# Substitutions in a nanobody against a DUF1330 domain-containing protein

A glutamate stands out among the methionines and other nonpolar residues of a largely helical site on the target, a DUF1330 domain-containing protein from Bacteroidota. The binder was a 113-residue nanobody. All structures and binding outcomes described here were predicted in silico, and none was measured.

Target sequence: MAITLMVSIKVEDFAKWKAAFDAAASMREKMGIKILGIFQEVVDERSVSLISEYPSLEVAKAILASPEWEAAQQKAGVIGGFQVTYFNKVQ

Starting nanobody: EVQLVESGGGVVQPGGSLRLSCVASRIFSRYGWMAWYRQTPGNQRDWLATIYGFGVIFYADSVKGRFTVSRDNAKNTVYLQMNSLRPEDTALYYCRDSDGRYWGQGTLVTVSS

Co-folded model of the target and the binder:
């Protein structure tokens, strides 16, 4: 059953992060990840939130705990702020 | 708890090949993963490759093209095939899965003439 995630991060440079994020689109397709929205905080453009859909809670937890996900975050310039919330879609 | 045992390390010459094995005590989930790492003294463990139960594989840039991960579900074993080995590949090699909380003893690979 698909699960919705909100991931909030702080990046060192938005343009650098966005380029790395865009370059990973085919890998997200292979993992079954759909991006529903990408948002910047109104004052701090380096504070980024993503709303996405993963194939299941189990898959989401496995991916977010994986070493290649961690390596990708570091390479993209994620420097902190990481928060994850898992949602059931009600409407 | 899943226990993982690494084996297959040894001494090889530069340019040689070696296959490491990681044997699990139980079958891991289709959506779980198994990963290979290596470590030299005084340094952090470096991630090398991950294989997911559903078949997707990722490699670190440093080993892409030279190392290949494969899996034998009948034996609960994941392999790391290492080709074109270089002296800088000398390290203690570890495997870990998505459920594991402990590092094993690892298996030593030495690349020297």

Numbering is sequential along each chain rather than by an antibody scheme. Initially, the glutamate, target Glu68, was contacted by binder Trp47, Thr50, Tyr52 and Phe58. Each candidate was built on and compared with the current lead, the best design up to that point. Substitutions always refer to the binder.

## Y31I+Y52H+V56Q

In CDR1, Tyr31 packed against target Val59. In CDR2, Val56 touched target Met31, while Tyr52 lay against Met31, Ile63 and Glu68 and hydrogen-bonded to Ser66 and Glu68. The binder with Y31I+Y52H+V56Q was predicted to be a far weaker hit than the current lead. No reliable complex emerged. Lost aromatic surface and added polarity beside the methionine were plausible but inseparable causes.

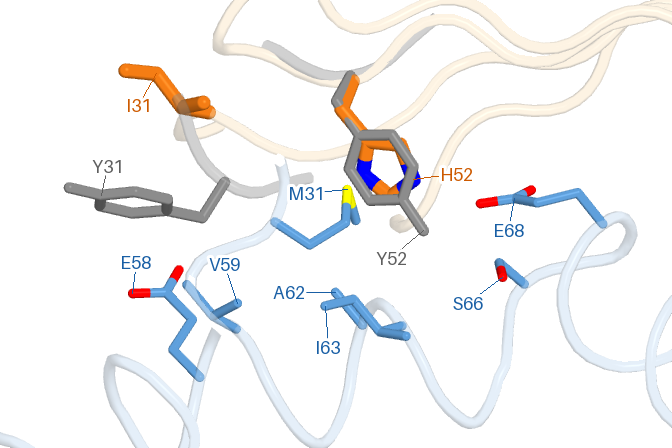
Y52H and Y31I overlaid on the earlier pose near target Met31, Val59 and Glu68, with old side chains gray, new ones orange and target residues blue. These views use one predicted model apiece and draw its polar contacts as dashes; the discussion ignores those that don't recur across predictions.

## S29D+W33F+V56K

Ser29 in CDR1 had no persistent contact, and Val56 touched target Met31. Trp33, also in CDR1, covered target Ala62, Ser66 and Pro67 and hydrogen-bonded to the Ala62 backbone. The computed verdict was a severely impaired binder, with no dependable binding mode. Phenylalanine lacks the indole NH needed for that bond, although either new charge could also have contributed.

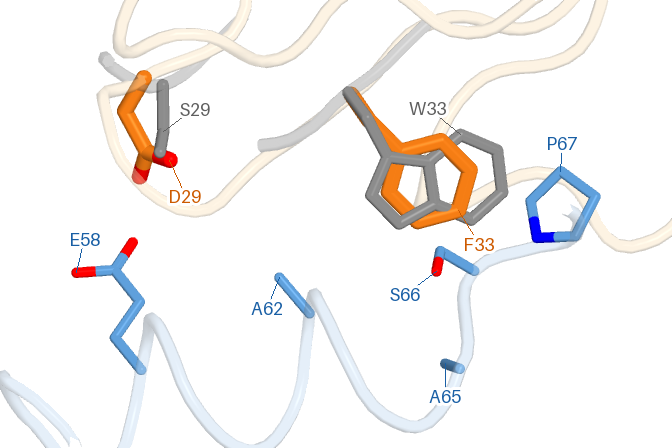
W33F and S29D overlaid on the earlier pose near target Ala62, Ser66 and Pro67.

## F54N

Phe54 in CDR2 rested on target Met31. With F54N, predicted binding went up, and the candidate became the lead. Asn54 only grazed target Lys30 and Met31. The contacts did not explain the gain, but a ring was evidently dispensable here.

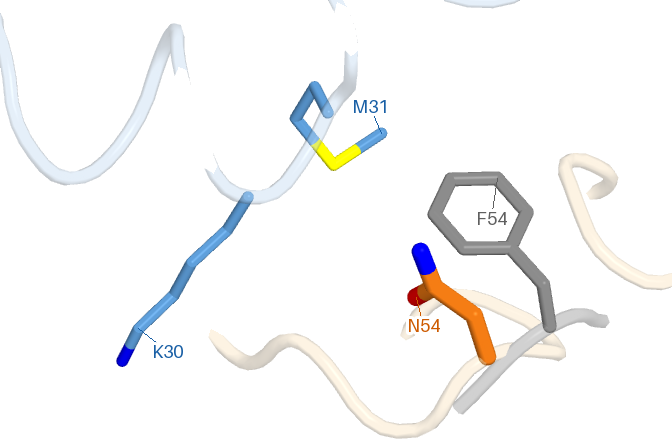
F54N beside target Lys30 and Met31.

## W33M+Y52F+I57E

Trp33 and Tyr52 hydrogen-bonded to target Ala62 and to Ser66 and Glu68, respectively, whereas Ile57 in CDR2 only brushed target Met27. This candidate was a far weaker predicted hit than the current lead and could not be placed reliably. Removing both the indole NH and the phenolic hydroxyl probably cost polar anchoring, though no substitution was isolated.

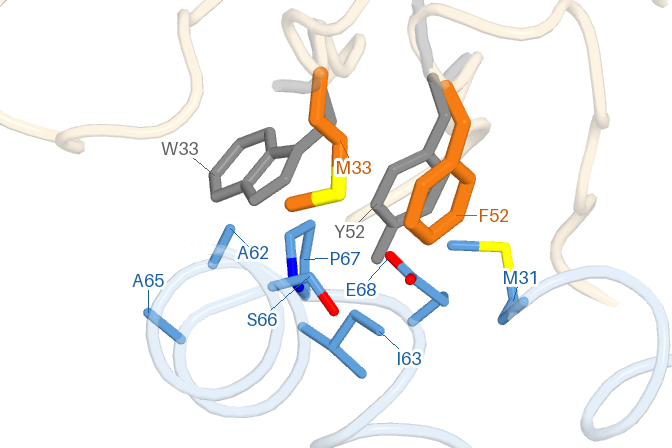
Y52F and W33M overlaid on the earlier pose near target Ala62, Ser66 and Glu68.

## Y31W+T50R

Tyr31 now touched target Met31 and Val59, and Thr50 in CDR2 hydrogen-bonded to and packed against target Glu68. The modelled verdict was a heavily impaired binder without a settled orientation. Arginine can pair with glutamate, but both replacements were larger and may have crowded the interface.

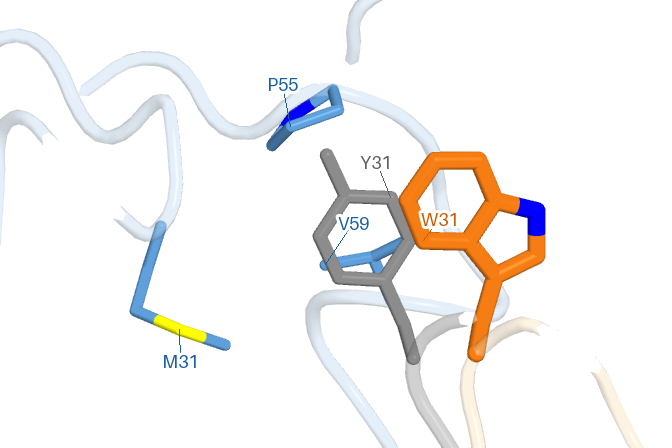
Y31W overlaid on the earlier pose near target Met31, Pro55 and Val59.

## T50N+N54F+I57E

Thr50 hydrogen-bonded to target Glu68, while Asn54 skimmed target Lys30 and Met31 and Ile57 skimmed Met27. Predicted binding rose, and this candidate took the lead, undoing F54N. Asn50 kept the bond to Glu68, the restored Phe54 packed on Met31, and Glu57 made no lasting contact. Binder Tyr31 also gained target Glu58. A compact amide plausibly suited the carboxylate, but no single change could be credited.

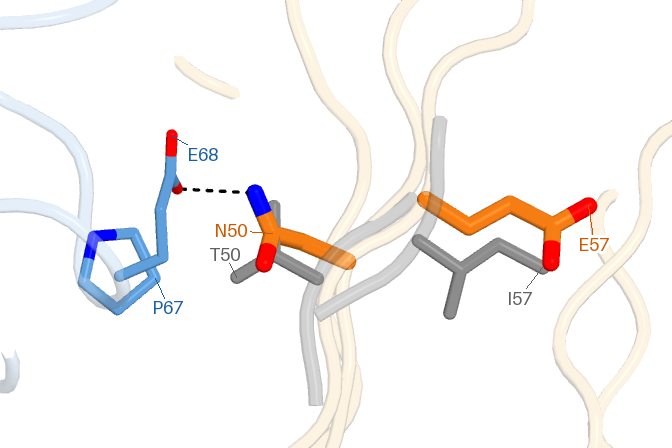
T50N and I57E, with target Pro67 and Glu68.

## F58V

Phe58 in CDR2 spanned target Met27, Met31 and Glu68. The binder with F58V was expected to be a much weaker hit than the current lead. Val58 no longer reached Met31. Binder Tyr31 also lost target Val59, and Trp33 lost both its packing and its hydrogen bond with target Ala62. The ring's shape may therefore have helped seat the whole binder.

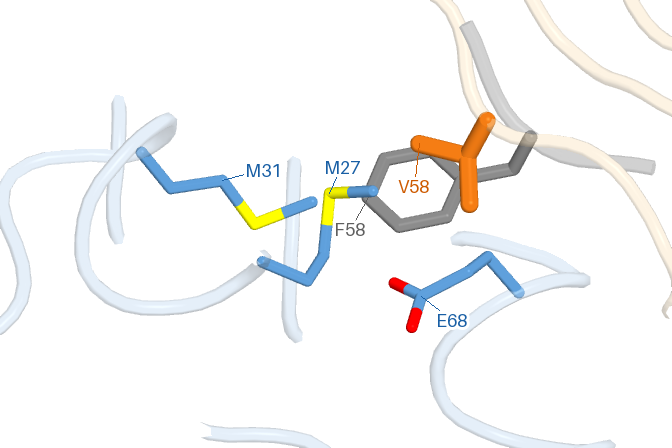
F58V beside target Met27, Met31 and Glu68.

## F58Y

F58Y added a hydroxyl to the same ring, which lay against target Met27, Met31 and Glu68. The predicted verdict was a greatly impaired binder, and no trustworthy complex formed. The methionine-lined patch perhaps offered neither room nor a partner for the extra polar group.

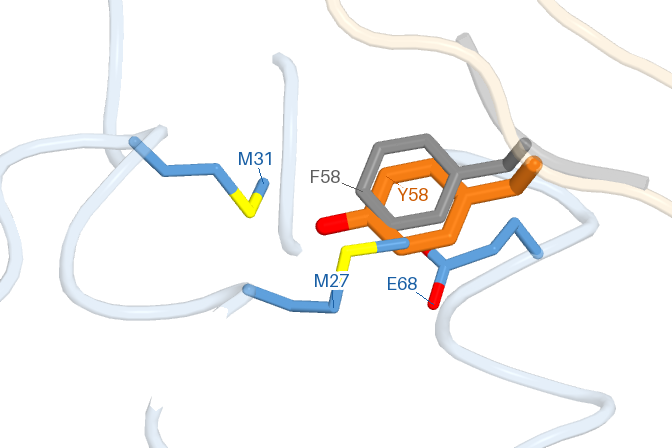
F58Y beside target Met27, Met31 and Glu68.

## Y31W+Y52R

Tyr31 contacted target Glu58 and Val59. Tyr52 packed against target Met31, Ile63 and Glu68 and hydrogen-bonded to the last. Computed binding fell steeply, leaving the orientation uncertain. A flexible cation may have been a poor replacement for a ring on nonpolar surface, although Trp31 could equally have been responsible.

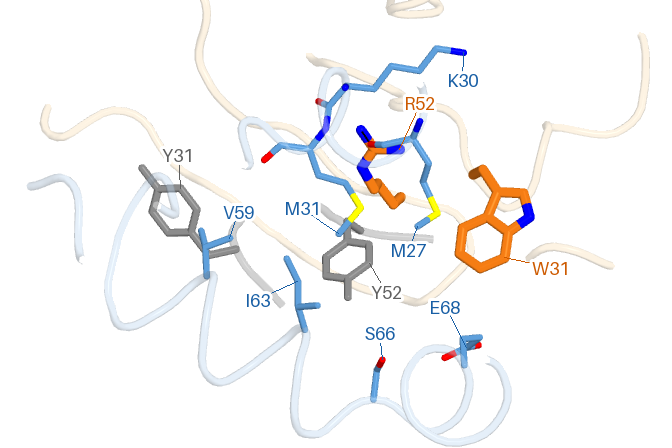
Y52R and Y31W near target Met31, Val59, Ile63 and Glu68.

## E57N

Glu57 had no persistent target contact. The binder with E57N was a weaker predicted hit than the current lead. Asn57 likewise made none, but binder Tyr31 lost target Glu58. Any benefit of the glutamate was presumably indirect, through charge or loop conformation.

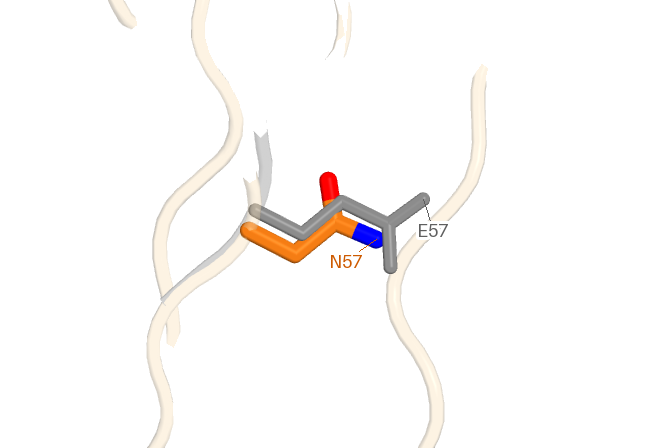
E57N, with no target residue close enough to draw.

## W33N+Y52F+V56I

Trp33 covered target Ala62, Ser66 and Pro67, Tyr52 hydrogen-bonded to Glu68, and Val56 touched Met31. The computed verdict was a badly impaired binder that lacked a credible placement. Asparagine can donate a hydrogen bond but offers little of the indole's surface, and phenylalanine cannot donate one to Glu68. Either loss, or the larger Ile56, might have mattered.

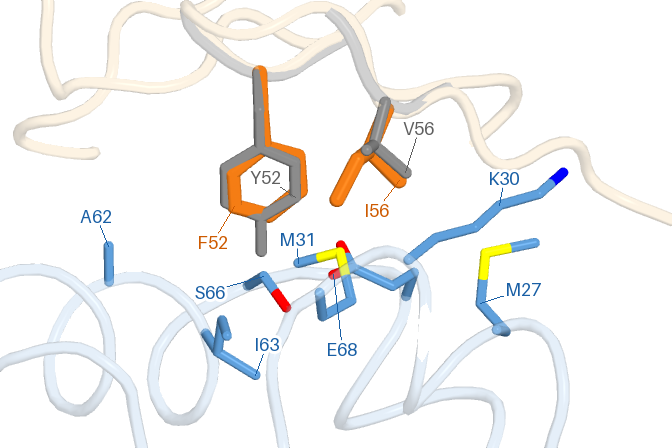
Y52F and V56I overlaid on the earlier pose near target Met31, Ile63 and Glu68.

## M34T+G100A

Neither Met34 in CDR1 nor Gly100 in CDR3 touched the target consistently. Predicted binding increased, and both substitutions were carried forward. The new residues also stayed clear of the target, but binder Trp33 gained packing against target Ala65. Thr34 may have repositioned the adjacent tryptophan, or Ala100 may have stiffened CDR3; their effects were not separated.

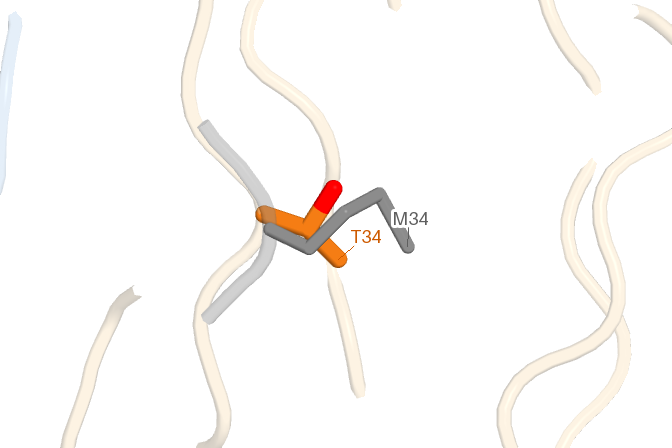
M34T, with no target residue close enough to draw.

## G32F+Y52L

Gly32 in CDR1 lightly contacted target Ala62, and Tyr52 combined nonpolar packing with hydrogen bonds to target Ser66 and Glu68. This candidate was modelled as a far weaker hit than the current lead, with no convincing complex. Leucine could not make those bonds, and a bulky residue in place of glycine may have distorted CDR1.

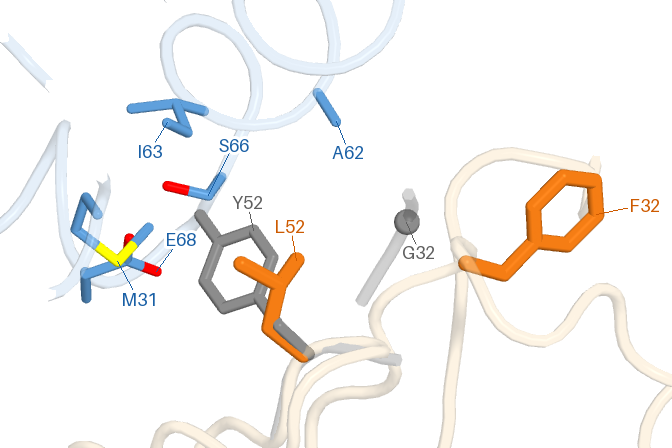
Y52L and G32F overlaid on the earlier pose near target Ala62, Ser66 and Glu68.

## F58R

F58R replaced the ring that contacted target Met27, Met31 and Glu68. The predicted verdict was a strongly impaired binder. Arg58 kept all three contacts and formed a salt bridge with Glu68, while binder Tyr52 gained target Ala62 and Ser66 packing and Phe54 gained Ile63. However, the hydrogen bonds from binder Asn50 to Glu68 and Trp33 to Ala62 disappeared, as did Tyr31 packing on target Val59. The new ion pair apparently came at the expense of the original seating.

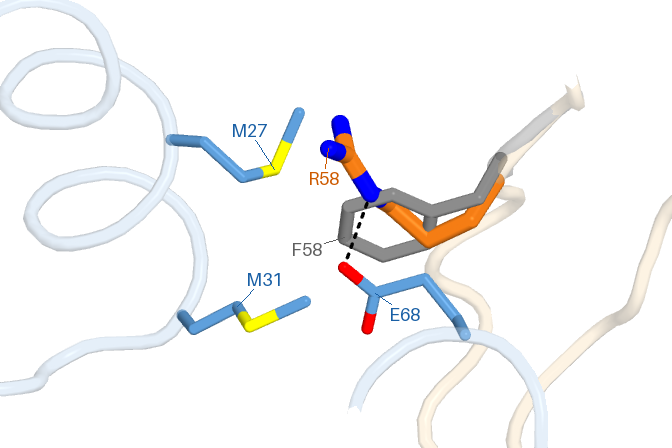
F58R beside target Met27, Met31 and Glu68.

## Y31L+F58L

Tyr31 lay against target Glu58 and Val59, and Phe58 against Met27, Met31 and Glu68. Expected binding dropped sharply. Leu31 retained only Glu58, whereas Leu58 kept all three partners. Binder Tyr52 gained target Ala62, and Asn50 lost packing against Glu68. Aliphatic side chains probably fitted less closely than the rings, though the loss could not be apportioned.

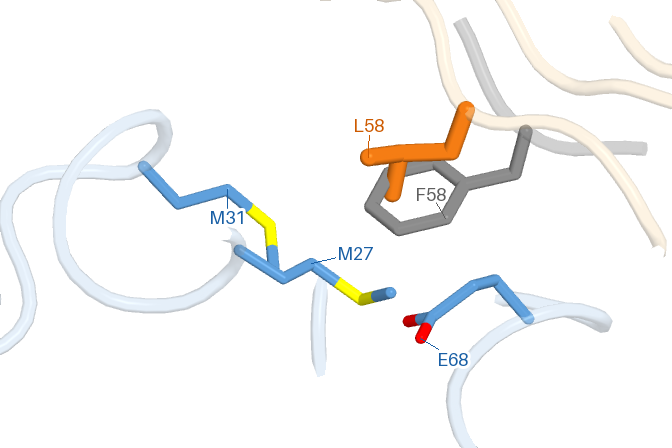
F58L beside target Met27, Met31 and Glu68.

## D99E

Asp99 in CDR3 made no sustained target contact. The binder with D99E was predicted to be a comparable hit to the current lead, which was retained. Glu99 also stayed off the target, consistent with a charge-preserving change outside the interface.

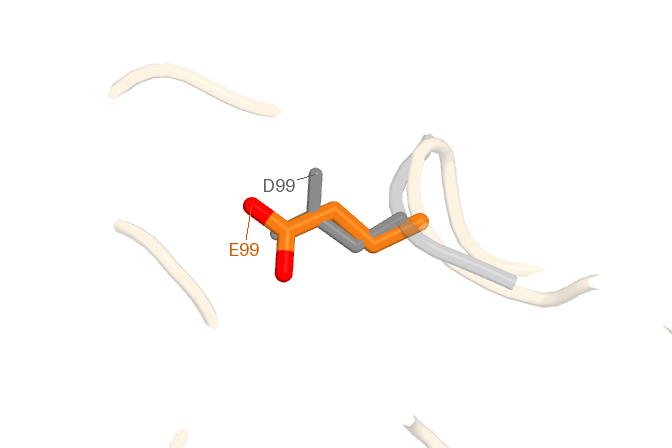
D99E, with no target residue close enough to draw.

## Y52R+V56I

Tyr52 packed against target Met31, Ile63 and Glu68 and hydrogen-bonded to Ser66 and Glu68, while Val56 touched Lys30 and Met31. The modelled verdict was a severely impaired binder with no well-defined position. Arginine probably could not reproduce the tyrosine's combined roles, but Ile56 may also have crowded the site.

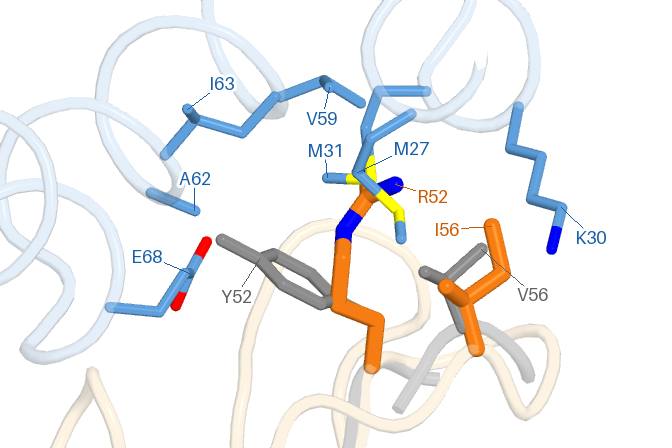
Y52R and V56I overlaid on the earlier pose near target Lys30, Met31, Ile63 and Glu68.

## Final design and preferences of the site

The best design carried M34T+T50N+I57E+G100A. Its interface was modelled with confidence, and its predicted binding far exceeded that of the starting nanobody.

Final nanobody: EVQLVESGGGVVQPGGSLRLSCVASRIFSRYGWTAWYRQTPGNQRDWLANIYGFGVEFYADSVKGRFTVSRDNAKNTVYLQMNSLRPEDTALYYCRDSDARYWGQGTLVTVSS

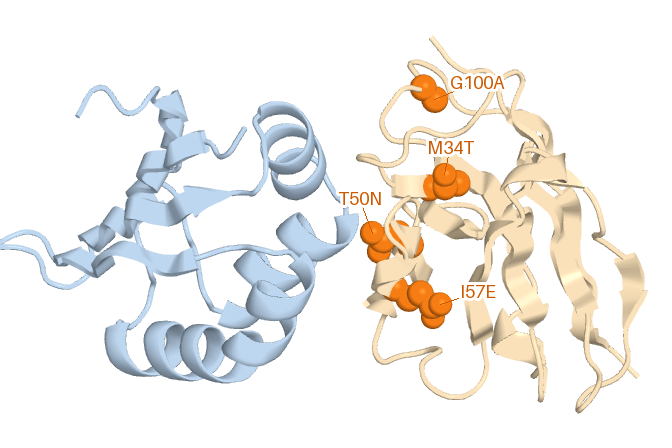
The final complex, with the target pale blue, the binder pale orange and side chains differing from the start as orange spheres.

The predictions favored aromatic packing around target Met27, Met31 and Pro67, with neutral hydrogen-bond donors for Glu68. The clearest requirement was phenylalanine at binder position 58, where valine, tyrosine and arginine each sharply lowered predicted binding. Binder Trp33 supplied a broad ring and a bond to the target Ala62 backbone, Tyr52 joined packing to bonds with Ser66 and Glu68, and Tyr31 covered Glu58 and Val59. Every candidate altering these three or Val56 fared far worse, although each carried multiple substitutions.

Position 50 accommodated a small donor, threonine or asparagine, and position 54 accepted phenylalanine or asparagine. Glutamate was preferred to asparagine at 57, and Thr34 and Ala100 were favored as a pair. Binder framework residues Tyr37 and Trp47 on target Pro67, and the salt bridge from Asp61 to target Lys75, persisted but were never varied. The predictions argued against trading the central aromatic rings for smaller side chains, and against placing arginine at 50, 52 or 58 to pair with target Glu68.